The target is a PPM-type phosphatase domain-containing protein from Bacteroidales.

Target sequence: MRYVYNQTVKGASHADAGKECQDASLSWTDDDLAIIVVSDGHSGEKHSNSATGAALASQITQNHLREFCNDVDAKWLSHQSDDNIKRLCTSILAEWTREIDELEEGADIVSYGCTLIAFAQTKHFWFALQIGDGRCVMQNKAGEWIQPIPWDDRCILNMTTSLCDENAANEFRFAYGDVESIPKAVFLCSDGIDGTFGSGELLYGFYGNIIKSINDDGIENVVSQLPEVLSHYSRTVSKDDMSIAFVLNDT

Starting nanobody, numbered sequentially rather than by an antibody scheme: QVQLQESGGGLVQAGGSLRLSCTTSGFTSDSQSVSWFRQAPGEEREFVGAISKRSGSTDYADSVKGRFTISRDNAKNTFYLQMNSLKTEDTAVYYCAASKYSIRLPIEDYDYWGQGTQVTVSS

Nothing here is measured: all structures and effects on binding are computed predictions.

## Trial 1: T58Y

What happens when T58Y puts an aromatic ring into the binder's CDR2?

Result: Predicted affinity falls sharply. T58 only grazes target K212, and with tyrosine the binder cannot be placed reliably. So slight a contact does not explain the loss. The starting sequence remains the working design.

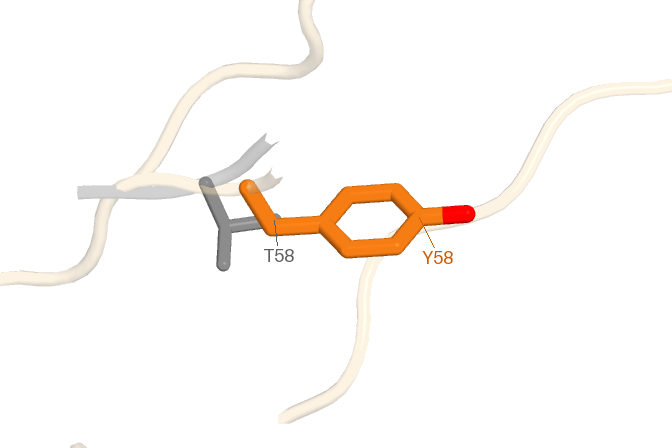
T58Y, with the old side chain gray and the new one orange; target residues, blue in close-ups, are too distant to appear here. Throughout, dashed lines are the polar contacts of just the one model drawn; the text goes by what most predictions agree on, which may be fewer bonds.

## Trial 2: R104D

How does reversing a CDR3 charge with R104D affect the binder?

Result: The swap is predicted to impair binding. R104 rests against target N209 and K212, and its backbone hydrogen-bonds to N209. Aspartate yields no dependable pose. Although its charge might suit K212, it may be too short to replace arginine's packing.

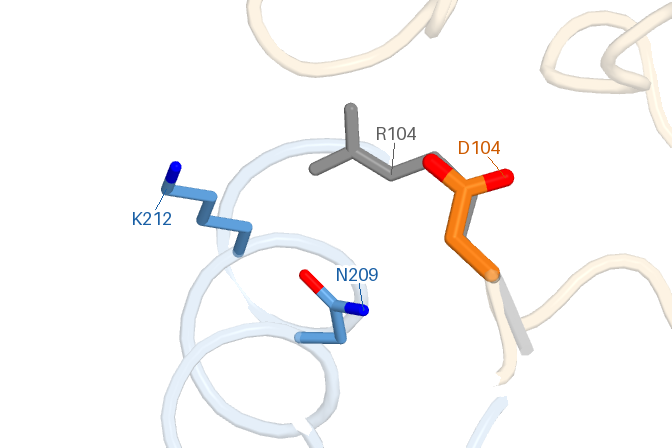
R104D beside target N209 and K212.

## Trial 3: R104S

What if R104S makes the same position small and neutral?

Result: Predicted affinity falls, and the binding geometry becomes uncertain. Since serine and aspartate both lose ground, the missing long side chain is a likelier common cause than negative charge.

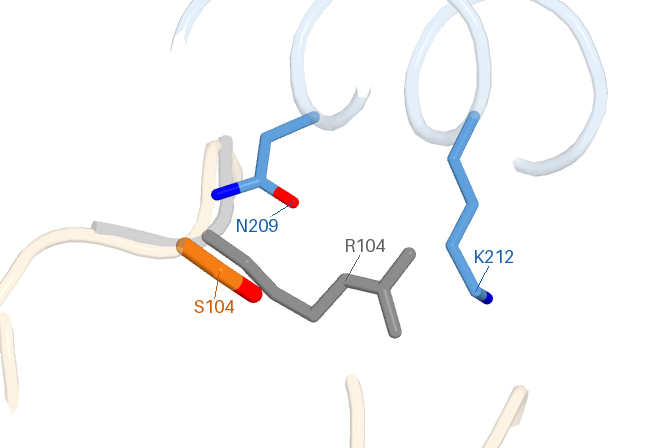
R104S with target N209 and K212.

## Trial 4: R104P

How does the loop respond to the rigid ring of R104P?

Result: The modelled interface deteriorates severely, with no trustworthy pose. Proline also gives up arginine's reach, and it constrains the backbone, which may disturb the hydrogen bond to target N209. The binder keeps R104.

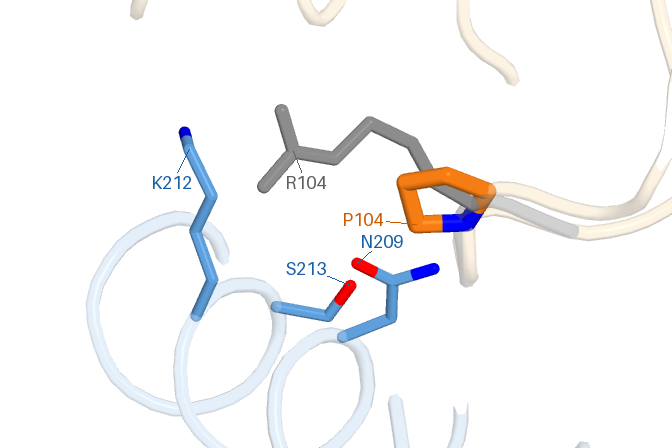
R104P near target N209, K212 and S213.

## Trial 5: S55R

What does S55R, a long cationic side chain in CDR2, do?

Result: It is predicted to impair binding. S55 hydrogen-bonds to target D217 and the backbone of D216, whereas the arginine variant has no reliable placement. Despite the complementary charge, arginine probably cannot reproduce these close bonds.

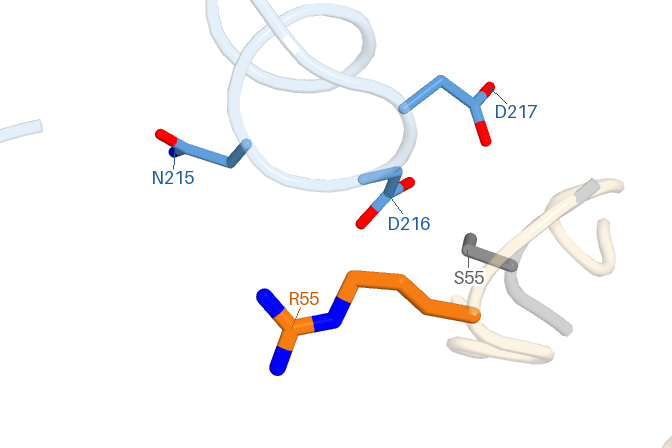
S55R beside target N215, D216 and D217.

## Trial 6: L105Y

How does L105Y, from aliphatic to aromatic in CDR3, fare?

Result: Predicted affinity falls. L105 lies against target Y233. Tyrosine could in principle stack there, but no credible pose emerges, perhaps because the larger ring lacks room.

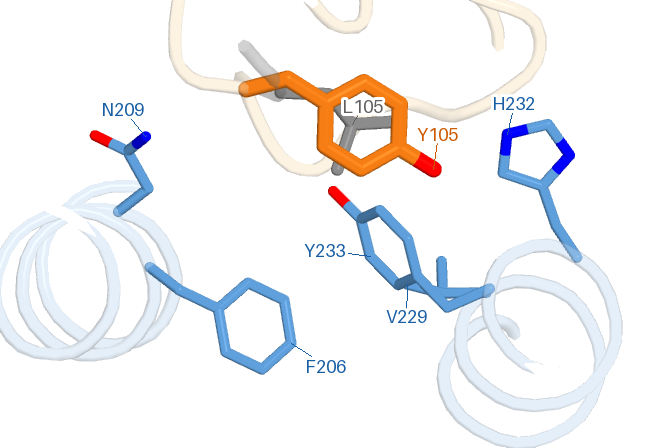
L105Y among target F206, N209, V229, H232 and Y233.

## Trial 7: S102L

What follows when S102L trades a CDR3 hydroxyl for a hydrophobic branch?

Result: Predicted affinity rises. Serine's side-chain hydrogen bonds to target N221 and Q225 give way to leucine packing against D217, N221 and Q225. The backbone keeps its bond to Q225 and adds one to target S213. Elsewhere, binder K100 gains a salt bridge with target E228. Covering this patch appears to be worth more than serine's polar bonds. S102L joins the working design.

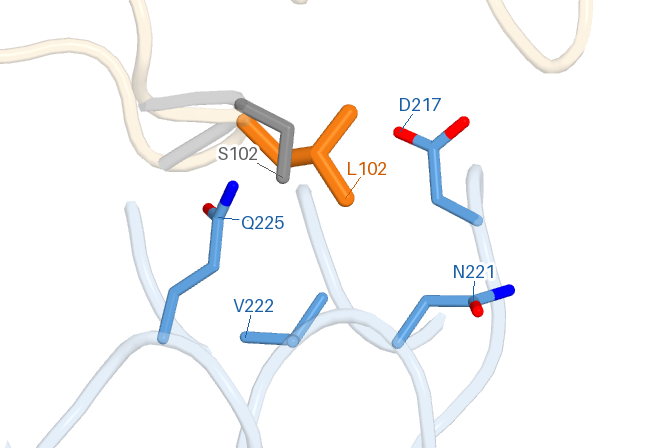
S102L with target D217, N221, V222 and Q225.

## Trial 8: S57G

What is the effect of removing a CDR2 side chain with S57G?

Result: The modelled interface improves. S57 leans on target D216, which glycine hardly reaches, but the backbone of binder T58 gains a hydrogen bond to target K212. Binder R54 and R104 also gain packing against target D217 and N209, respectively. Glycine may let the loop settle more favorably. The working design now carries S57G/S102L.

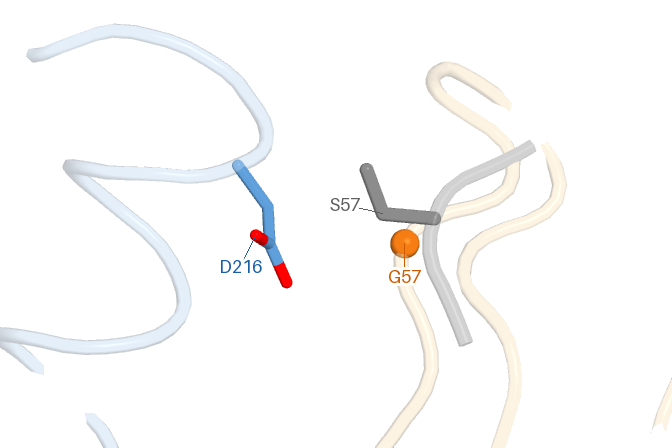
S57G next to target D216.

## Trial 9: Y101T

How does Y101T, replacing a CDR3 ring with a short branch, turn out?

Result: Predicted affinity falls steeply. Y101 covers target E228 and V229, while threonine meets Q225 and V229. Binder K100 loses its salt bridge to E228 and its backbone bond to Q225, and a new salt bridge from binder R104 to target D216 does not compensate. The ring may help position its neighbor.

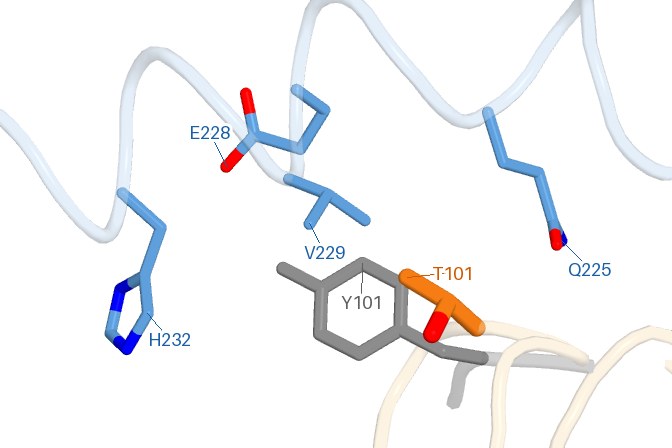
Y101T facing target Q225, E228, V229 and H232.

## Trial 10: Y101F

What if Y101F removes only the hydroxyl?

Result: Predicted affinity is essentially unchanged. Phenylalanine still covers target E228 and V229 and also touches Q225. Together with the threonine result, this suggests that the ring matters more than the hydroxyl. The working design retains Y101.

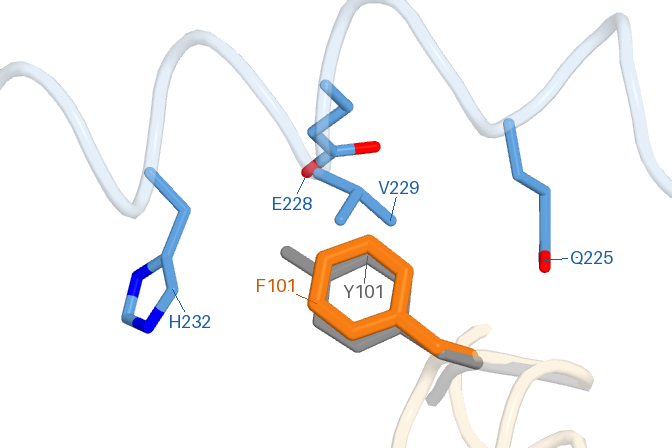
Y101F facing target Q225, E228, V229 and H232.

## Trial 11: R54Y

What comes of R54Y, which exchanges a CDR2 charge for a ring?

Result: The modelled interface deteriorates. Tyrosine preserves arginine's packing against target D217 and N221 and even adds a hydrogen bond to N221, but binder S55 loses its backbone bond to D217. That loss, or the missing positive charge beside an aspartate, may outweigh the gain.

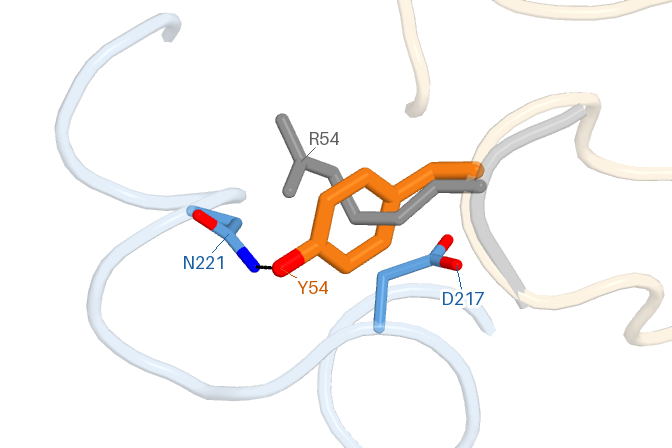
R54Y beside target D217 and N221.

## Trial 12: I103Y

How does enlarging a hydrophobic CDR3 residue with I103Y play out?

Result: The swap is predicted to impair binding greatly. I103 nestles among target N209, I210, V222 and L226, whereas tyrosine packs only against S213 and V222. Hydrogen bonds from binder L102 to target S213 and binder D109 to target Y233 also vanish. This largely nonpolar recess seems too tight for a ring with a polar tip.

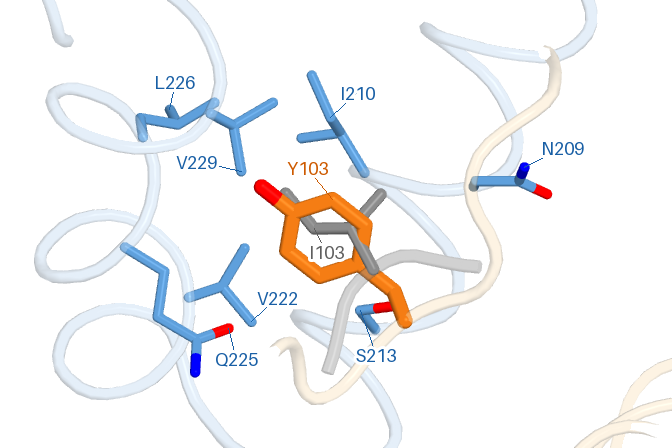
I103Y amid target residues including N209, I210, S213, V222 and L226.

## Trial 13: L102S

With G57 in the binder, what does restoring serine through L102S do?

Result: Predicted affinity falls markedly. Serine recovers its hydrogen bonds to target N221 and Q225 but forfeits leucine's packing and the backbone bond to S213. Binder I103 also loses contact with target I210, suggesting that leucine helps seat this stretch of CDR3.

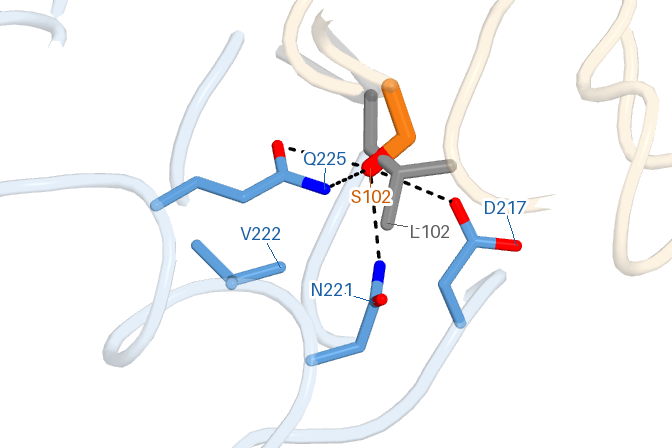
L102S with target D217, N221, V222 and Q225.

## Trial 14: S55H

What happens when S55H brings an imidazole into CDR2?

Result: The modelled interface deteriorates badly. In the working design, S55 bonds to the backbone of target D216 and uses both its side chain and backbone to bond to D217. Histidine leaves the pose unresolved, plausibly because its ring crowds this network.

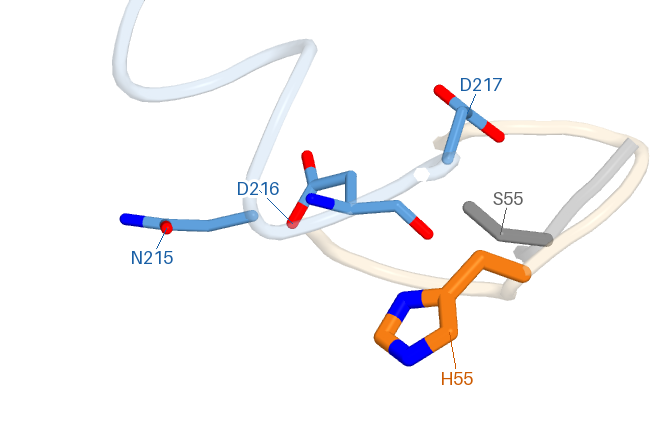
S55H near target N215, D216 and D217.

## Trial 15: S52R

How does S52R, adding length and positive charge elsewhere in CDR2, compare?

Result: Predicted affinity falls a long way. Serine's hydrogen bond to target D217 is replaced by salt bridges with D216 and D217 and a hydrogen bond to S213. However, binder R54 loses its packing against target D217 and N221, and binder S55 its bond to the D216 backbone. Arginine seems to win its contacts by displacing its neighbors.

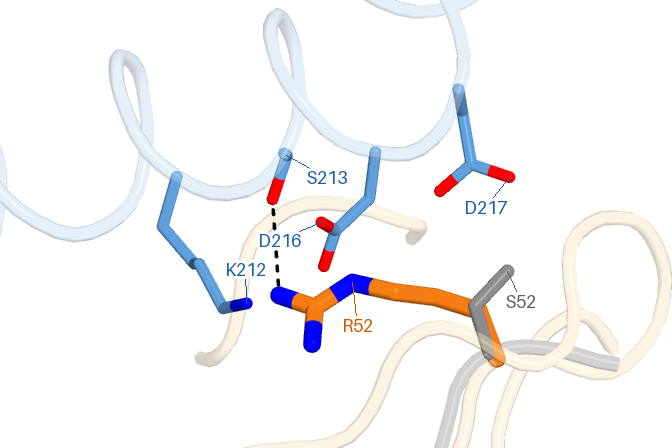
S52R among target K212, S213, D216 and D217.

## Trial 16: S55N

What about S55N, a modest step from hydroxyl to amide?

Result: It is predicted to impair binding heavily. No convincing pose remains to show whether serine's bonds to target D216 and D217 are replaced. Arginine, histidine and asparagine can all donate hydrogen bonds, so serine's small size is probably what counts.

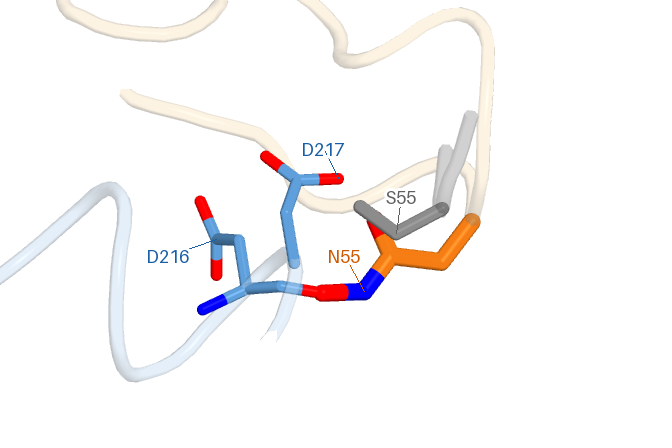
S55N beside target D216 and D217.

## Trial 17: D109F

What does D109F, turning a CDR3 carboxylate into an aromatic ring, bring?

Result: The swap is predicted to improve binding. Aspartate hydrogen-bonds to target H232 and Y233, while phenylalanine packs against both and against V229. Binder L105 shifts its contact from Y233 to V229, and binder Y101 gains a hydrogen bond to target E228. This patch of rings and valine appears to prefer a nonpolar partner. D109F enters the working design.

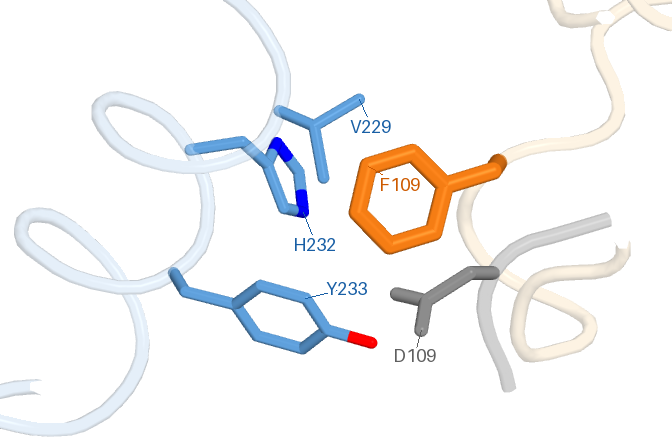
D109F against target V229, H232 and Y233.

## What the predictions favor

The best design overall carries S57G/S102L/D109F. Its interface is modelled with confidence, and it is predicted to bind far better than the starting nanobody.

Final sequence: QVQLQESGGGLVQAGGSLRLSCTTSGFTSDSQSVSWFRQAPGEEREFVGAISKRSGGTDYADSVKGRFTISRDNAKNTFYLQMNSLKTEDTAVYYCAASKYLIRLPIEFYDYWGQGTQVTVSS

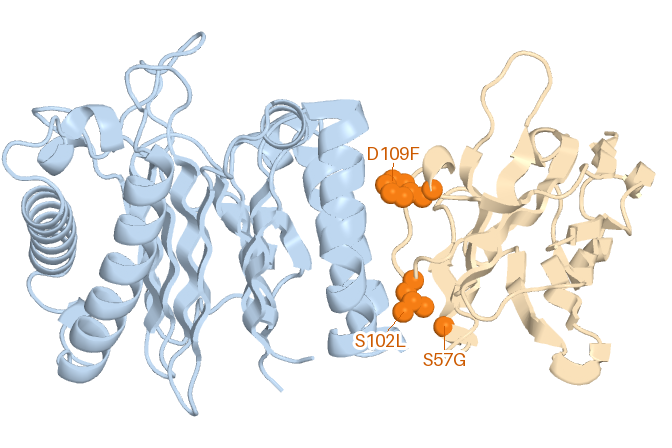
The final complex, with the target pale blue, the binder pale orange and the side chains changed by S57G/S102L/D109F as orange spheres.

On this helical site, the predictions favor a CDR3 with well-fitted hydrophobic side chains: an aromatic ring at 101 over target E228 and V229, leucine at 102 against D217 and N221, isoleucine at 103 among I210, V222 and L226, and phenylalanine at 109 against H232 and Y233. The binder also does best keeping R104 and L105, while its K100 pairs with target E228.

In CDR2, they favor small residues around target D216 and D217: hydrogen-bonding serines at binder positions 52 and 55 and glycine at 57, alongside arginine at 54. They disfavor enlarging those serines, placing tyrosine at 54, 58, 103 or 105, removing the ring at 101, and shortening 102 or 104. Even an added salt bridge or hydrogen bond can be a poor trade when neighboring residues lose their contacts.